Substitutions in a nanobody against a Ktedonobacteria monooxygenase

The target was the antibiotic biosynthesis monooxygenase from Ktedonobacteria.

Target sequence: MMQRNDNEVTEDKVTLPPVVLINVFEVPIEKGSAFVEWWKQSSEALKKEAGFIDAKLHRSLQPGARFQFINIAHWETAESLELARTKNQEVLQSLTPGRGTPALYEITAQY

Starting nanobody, numbered sequentially along the chain: QVQLQESGGGLVQPGGSLRLSCAASGRIPSNFVMSWFRQAPGKEREFVATALEIFKSEFYADSVQGRFTVSRDNAKNTVYLQMNSLKPEDTAVYYCAIIPFSPSNKLRFYWGQGTQVTVSS

A model of the two together, with the target as the first chain:
Amino acid sequence: MMQRNDNEVTEDKVTLPPVVLINVFEVPIEKGSAFVEWWKQSSEALKKEAGFIDAKLHRSLQPGARFQFINIAHWETAESLELARTKNQEVLQSLTPGRGTPALYEITAQY
Amino acid sequence: QVQLQESGGGLVQPGGSLRLSCAASGRIPSNFVMSWFRQAPGKEREFVATALEIFKSEFYADSVQGRFTVSRDNAKNTVYLQMNSLKPEDTAVYYCAIIPFSPSNKLRFYWGQGTQVTVSS
């Protein structure tokens, strides 16, 4: 006899903590425009996913900075971000003109 | 449907340890996250811990940070929760959840039956 031991819940009555994704990019200076285009295309896929809040790509104002671009993105949950990136791995791994180093953060203080 | 079975709960004294397991079987989704939640009597179910595959990262509720460790055995589709330095306020039914990918804007949860953890002198 097959036994069901779960209860499907489509409403978000359970609270999961929010997360900040910060991805720092090493991008050769001559590839900056191509990198921005790649980011815009990748963001089109990700901004449609459940849990996406926003993302802002920042270009360094410092000449010669190692990290020419930094993406800061807010997601409703770490779980939603994980699921979104798993679904979109192919787009995110496409020909990127830069090398990213992503990490996850929580907001621990704000004004 | 996917089926979840928690185990490892019990009665323990303050300061003690327990290790919970949750095995997934049946129709396991191709894209999912496994997480731990808990529900104390008269309270809403609250997040405890999650293990992320892509980010190789573990997330914890503030109340358990530094005391609990979540891990996953992908070959067995099993997630574990090592609970150390247990306190009376950790007394709850502990639930494993699978959160599959969904195209909707709302997370969908498949819950196990739960396992009771009681921390009492």

Every structure and outcome here was predicted by computation, and none was measured.

The first round made V33K and F101Y in the nanobody. Val33, in CDR1, lay against the target's helical residues Glu79, Glu82 and Leu83, and Phe101, in CDR3, against its Leu83 and Lys87. The modelled interface deteriorated sharply. The variant could not be placed reliably; perhaps lysine was too long for the valine's space, despite the acids nearby.

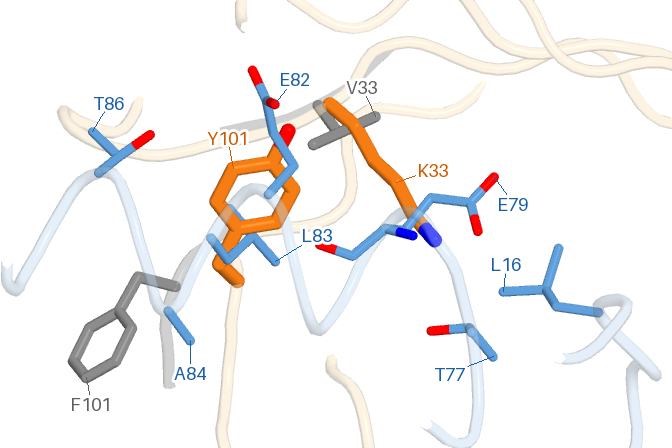
F101Y and V33K overlaid on the parent's pose, with old side chains gray, new ones orange and target residues, including Glu79, Glu82 and Leu83, blue. These views use one predicted model apiece and draw its polar contacts as dashes; some don't hold up in repeat predictions, and the text doesn't count them.

Round two again used the starting design as the parent, with L52K and F101H. Leu52, in CDR2, touched target Ala78 and Glu82, and Phe101 touched target Leu83 and Lys87. The pair was predicted to impair binding severely. No dependable arrangement emerged, possibly because two hydrophobic contacts had turned polar together.

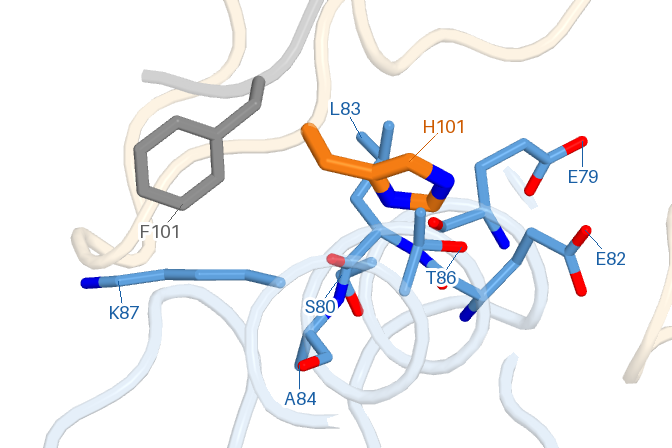
F101H overlaid on the parent's pose, near target Leu83 and Lys87.

Round three combined E53K with F101L. Glu53, in CDR2, hydrogen-bonded through its backbone to target Glu82, while Phe101 leaned on target Leu83 and Lys87. Expected affinity was essentially unchanged, and the parent stayed. Both new residues kept those contacts. A backbone bond can survive a change of side chain, which probably explains why the charge reversal was tolerated.

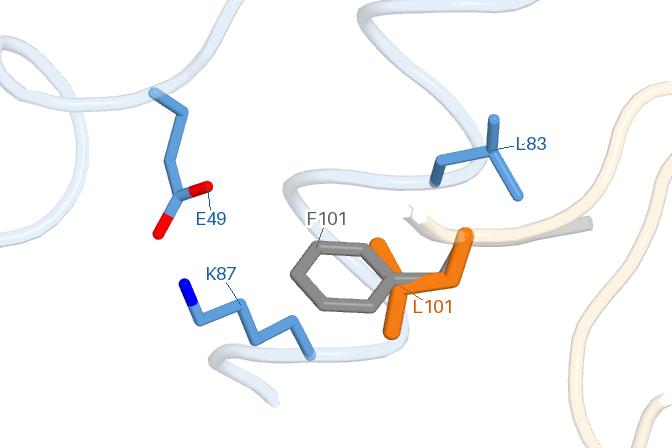
F101L with target Glu49, Leu83 and Lys87.

Next came V33L and F109Y. Val33 sat against target Glu79, Glu82 and Leu83, and Phe109, in CDR3, against target Leu16. These substitutions were expected to reduce affinity greatly. There was no trustworthy complex to inspect, but one or both sites may have lacked room for even a little extra bulk.

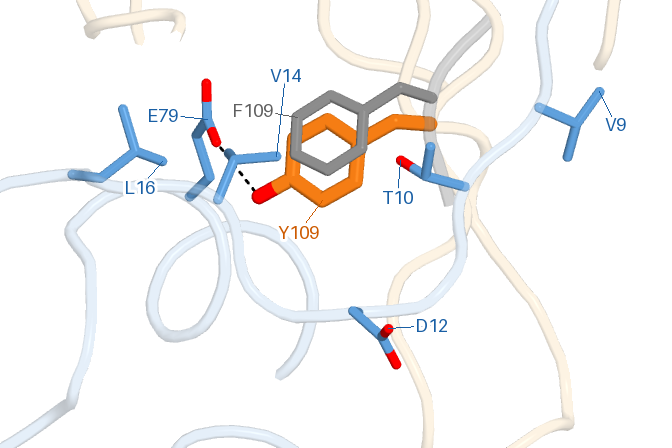
F109Y with target Thr10, Val14 and Leu16.

Round five made N31S and I54L. Asn31, in CDR1, hydrogen-bonded to the backbone of target Leu83 and touched Thr86. Ile54, in CDR2, contacted target Glu82, Arg85 and Thr86. The modelled interface improved, and this variant became the parent. Ser31 only grazed the target, while Leu54 kept a backbone bond to Glu82 and contact with Arg85. These sparser contacts do not explain the gain.

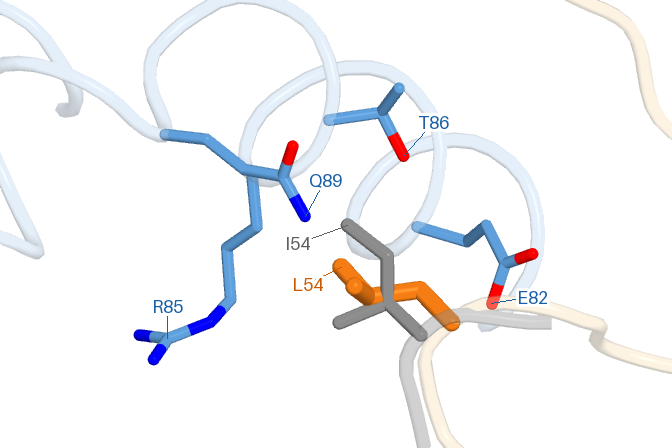
I54L with target Glu82, Arg85 and Thr86.

Round six tried I28T and F109L. Ile28, in CDR1, had no consistent partner. In this parent, Phe109 covered target Val14 and Leu16 and shared a main-chain hydrogen bond with Thr10. The change was predicted to impair binding. Thr28 likewise found no partner, and Leu109 merely brushed target Glu8 and Val9, suggesting that the ring had helped hold the target's N-terminal segment.

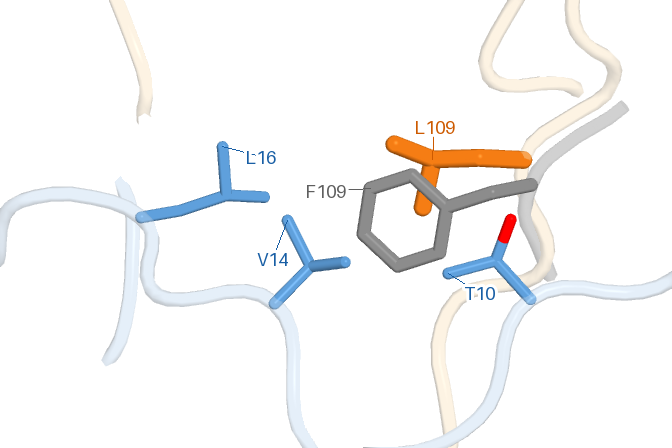
F109L with target Thr10, Val14 and Leu16.

Round seven brought E53T, F55G and F101L. Glu53 and Phe55, both in CDR2, made backbone bonds to target Glu82, and Phe55 nestled among target Leu21, Leu81, Arg85 and Leu104. Phe101 touched target Lys87. Expected affinity fell steeply, and the binder's position became uncertain. Since positions 53 and 101 had tolerated change earlier, removing the Phe55 ring was the likeliest cause.

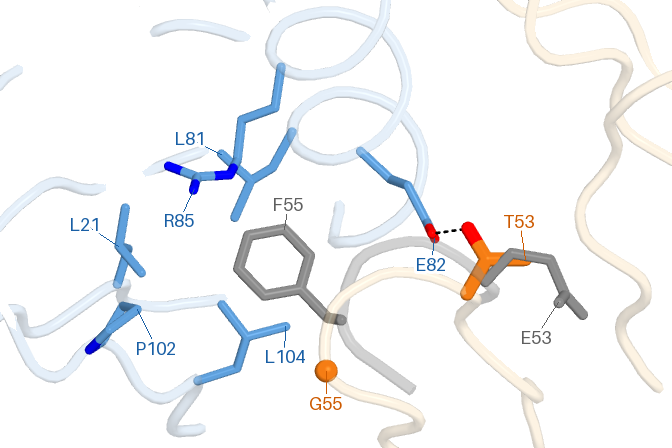
F55G and E53T with target Leu21, Leu81, Glu82 and Leu104.

In round eight the substitutions were L52Y and R108L. Leu52 rested on target Ala78 and Glu82; Arg108, in CDR3, touched target Val9 and formed a salt bridge with Glu11. The modelled interface deteriorated badly. Tyr52 gained a hydrogen bond to target Glu79 but left Glu82, and binder Val33 lost hold of Glu82 and Leu83. Leu108 touched Glu11 with no charge to offer. Crowding at the helix and the missing salt bridge could both have mattered.

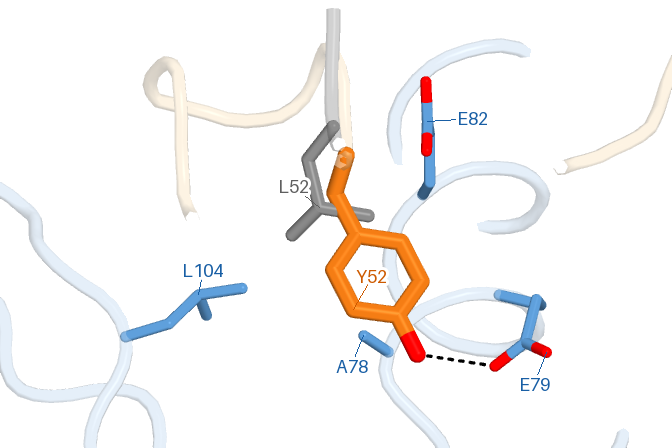
L52Y with target Ala78, Glu79 and Glu82.

Round nine paired F55I with F101T, replacing the ring among target Leu21, Leu81 and Leu104 and the ring beside target Lys87. This was predicted to impair binding heavily. The complex was too uncertain to read, though the shorter, branched side chains presumably covered less of those surfaces.

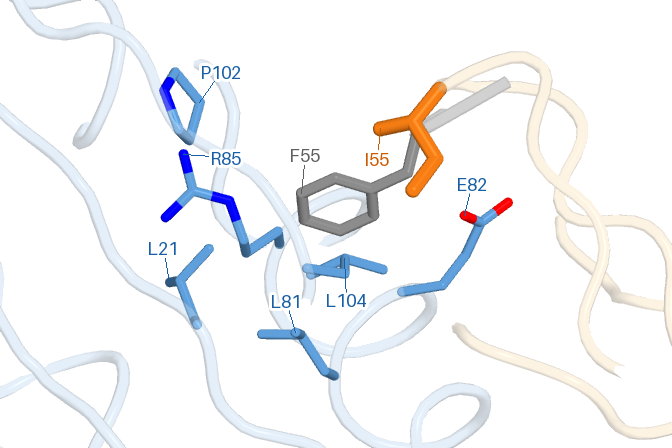
F55I overlaid on the parent's pose, near target Leu21, Leu81 and Leu104.

Round ten introduced F55R, P100A and N105F. Phe55 occupied that same leucine patch, while in CDR3 Pro100 skimmed target Leu83 and Asn105 skimmed target Lys48 and Ala50. A large reduction in affinity was expected, with no credible placement of the binder. Arginine would plausibly be unwelcome among leucines and beside target Arg85, although the CDR3 changes may have contributed.

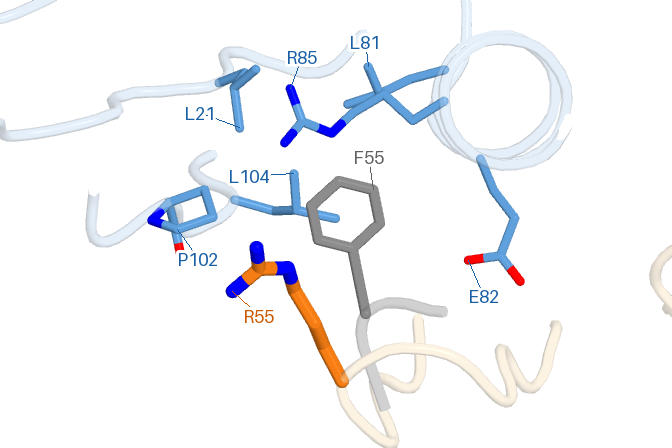
F55R overlaid on the parent's pose, near target Leu81, Arg85 and Leu104.

Round eleven made L54Y, S104N and L107F. Leu54 touched target Arg85 and bonded through its backbone to Glu82. In CDR3, Ser104 just reached target Ala50, and Leu107 lay on target Ser80. The modelled interface deteriorated. Tyr54 added contact with target Gln89 and Phe107 with target Thr77, while Asn104 had no stable contact. The contacts gave no clear reason for the loss.

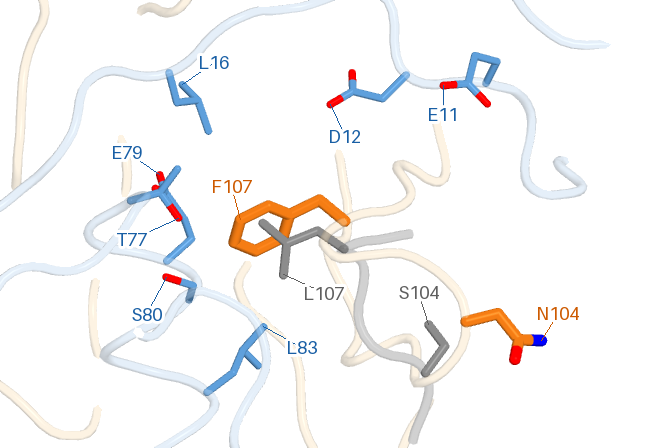
L107F and S104N with target Thr77, Glu79 and Ser80.

Round twelve tested L52F and F109Y. Leu52 met target Ala78 and Glu82, and Phe109 met target Thr10, Val14 and Leu16. Binding was predicted to be greatly impaired. Phe52 spread onto target Glu79, which lost its hydrogen bond to binder Thr50. Tyr109 kept the main-chain bond to Thr10 but left Val14 and Leu16. The ring at 52 may have crowded its neighbours, and the hydroxyl at 109 may have suited a hydrophobic site poorly.

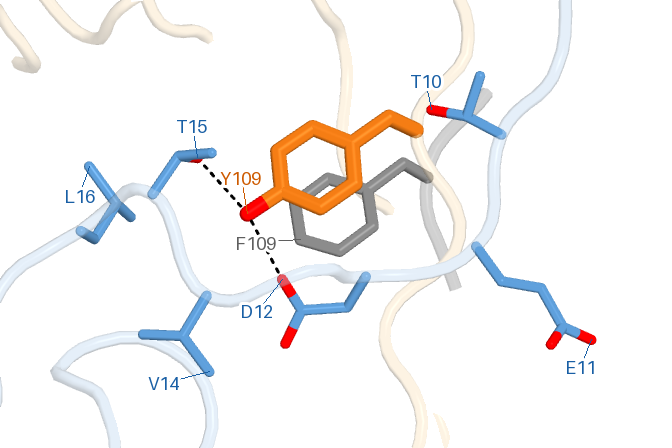
F109Y with target Thr10, Val14 and Leu16.

Round thirteen changed a stretch of CDR3 with K106F, L107W and R108V. Lys106 lightly touched target Glu11 and Ala50, Leu107 sat on target Ser80, and Arg108 paired with Glu11. The set was expected to reduce affinity drastically. No reliable complex resulted, perhaps because two positive charges had been removed beside an acidic stretch of the target.

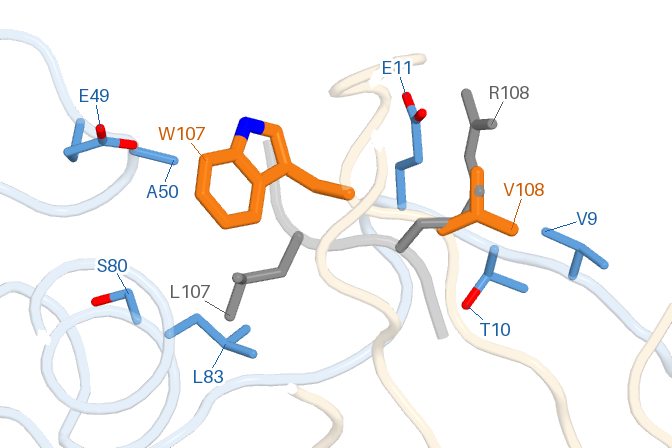
L107W and R108V overlaid on the parent's pose, near target Val9, Glu11 and Ser80.

Round fourteen combined S31N with F59M. Ser31 scarcely reached target Leu83 and Thr86, and Phe59, in CDR2, contacted target Val19, Ala78 and Leu104. The pair was predicted to improve binding and was carried forward. Asn31 recovered its bond to the Leu83 backbone and its contact with Thr86, while Met59 settled against target Pro17 and Ala78. Either the restored bond or methionine's flexibility could have helped.

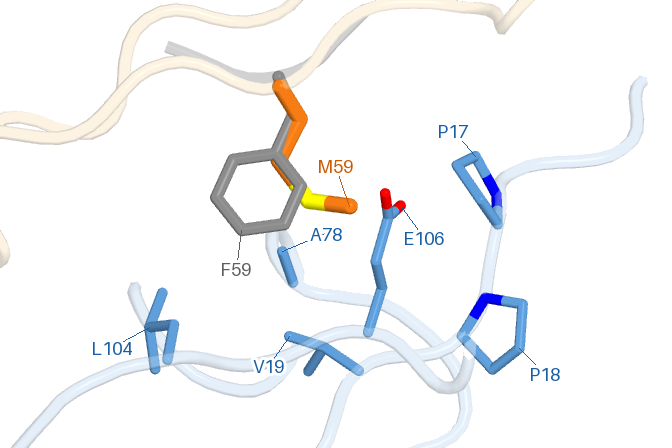
F59M with target Pro17, Val19, Ala78 and Leu104.

Round fifteen tried L54R and L107Y. Leu54 lay against target Glu82 and Arg85. Leu107 now touched target Glu11 and Ser80, with its backbone hydrogen-bonded to Glu11. The modelled interface deteriorated markedly. Arg54 made new hydrogen bonds to target Thr86 and Gln89, and Tyr107 bonded to target Thr77 but let go of Glu11. The new bonds apparently could not repay the lost backbone pairing, and Arg54 may also have been repelled by Arg85.

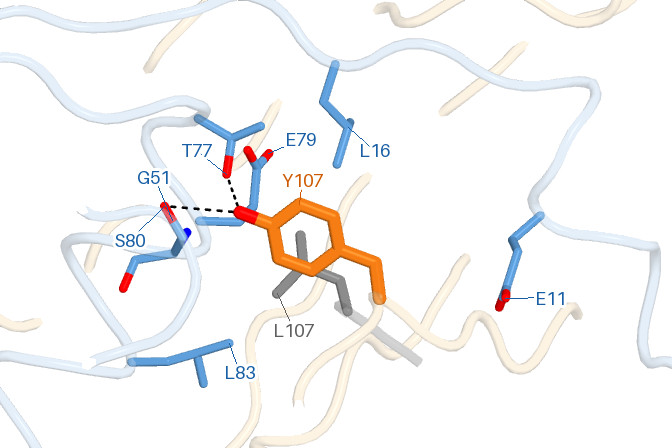
L107Y with target Glu11, Thr77 and Ser80.

Round sixteen made F32Y, P100M and K106R. Phe32, in CDR1, and Pro100 had only glancing contact with target Leu83, and Lys106 rested on target Glu11. Together they were expected to enhance affinity, giving a new parent. Tyr32 and Met100 stayed peripheral, but Arg106 formed a salt bridge with target Asp12. Elsewhere, binder Arg45 paired with target Glu8, and binder Asp62 no longer sat near the like-charged target Glu106. Better charge matching was a plausible reason, though no substitution was tested alone.

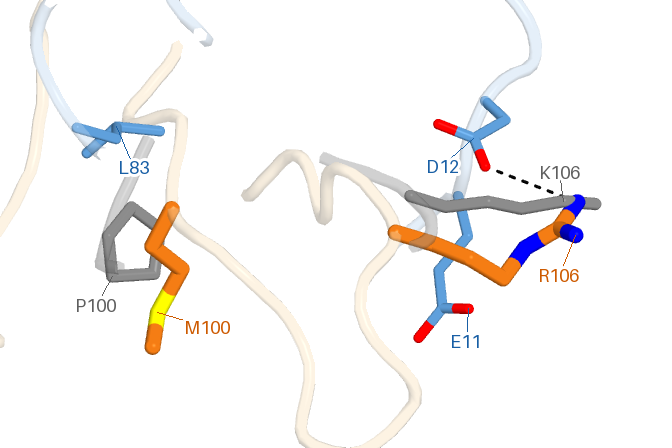
K106R and P100M with target Glu11, Asp12 and Leu83.

Round seventeen brought F55I and N105V. Phe55 contacted target Leu21, Leu81, Arg85 and Leu104, and Asn105 now hydrogen-bonded to the backbone of target Lys48 and Ala50. The substitutions were predicted to impair binding. Ile55 no longer reached Leu21, and Val105, lacking a polar side chain, gave up those bonds. Either loss might account for the result.

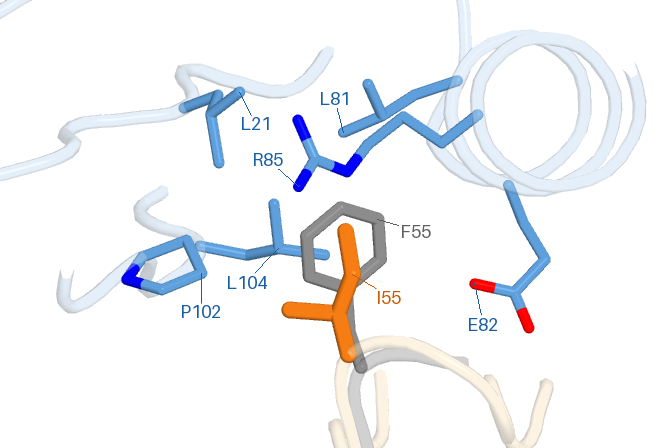
F55I with target Leu21, Leu81, Arg85 and Leu104.

Round eighteen introduced Y32D, L52H and F55G. Tyr32 grazed target Leu83, Leu52 touched target Ala78 and Glu82, and Phe55 filled the leucine patch. The modelled interface deteriorated severely, leaving the binder without a well-defined position. Stripping hydrophobic side chains from CDR2 probably hurt, as might adding an acid near an acidic helix.

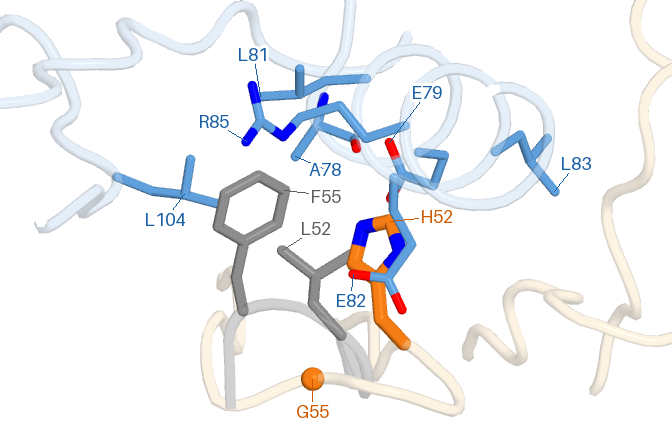
F55G and L52H overlaid on the parent's pose, near target Ala78, Leu81, Glu82 and Leu104.

The best design overall came from round sixteen. It differed from the start by F32Y, I54L, F59M, P100M and K106R, which together were predicted to improve binding greatly.

Final sequence: QVQLQESGGGLVQPGGSLRLSCAASGRIPSNYVMSWFRQAPGKEREFVATALELFKSEMYADSVQGRFTVSRDNAKNTVYLQMNSLKPEDTAVYYCAIIMFSPSNRLRFYWGQGTQVTVSS

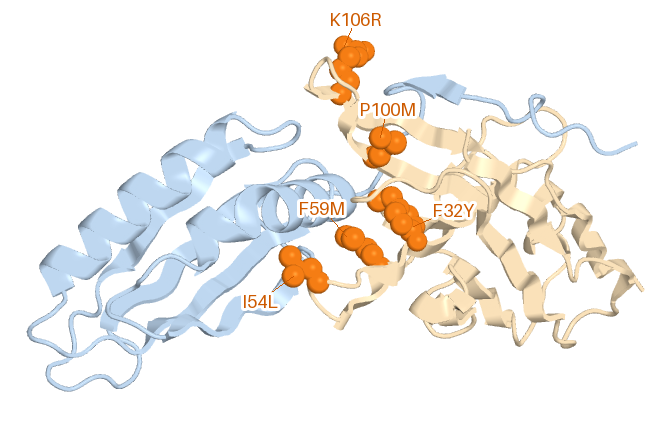
The whole final complex, with the target pale blue, the binder pale orange and side chains that differ from the start as orange spheres.

So what did this target want from a binder? The substitutions always came in groups, so the lessons for single positions are inferences. Around the target helix from Ala78 to Lys87, the predictions favored a hydrophobic set of binder residues: Phe55 reaching into the leucine patch, compact Val33 and Leu52, and an aliphatic side chain at 54. Position 101 took phenylalanine or leucine, methionine suited 59, and Asn31, Thr50 and the CDR2 backbone supplied hydrogen bonds.

Along the target's N-terminal segment, the predictions favored binder arginines at 45, 106 and 108, facing Glu8, Asp12 and Glu11 respectively. Binder Phe109 and the framework's Phe37, Phe47 and Trp111 covered target Val14 and Leu16, while Leu107, Phe109 and Trp111 paired with the target's backbone.

The predictions went against variants that replaced binder Phe55 or Phe109, enlarged Val33, put a ring or a charge at 52 or 54, put a ring at 107, or removed the charge at 108, even when the new side chains made contacts of their own.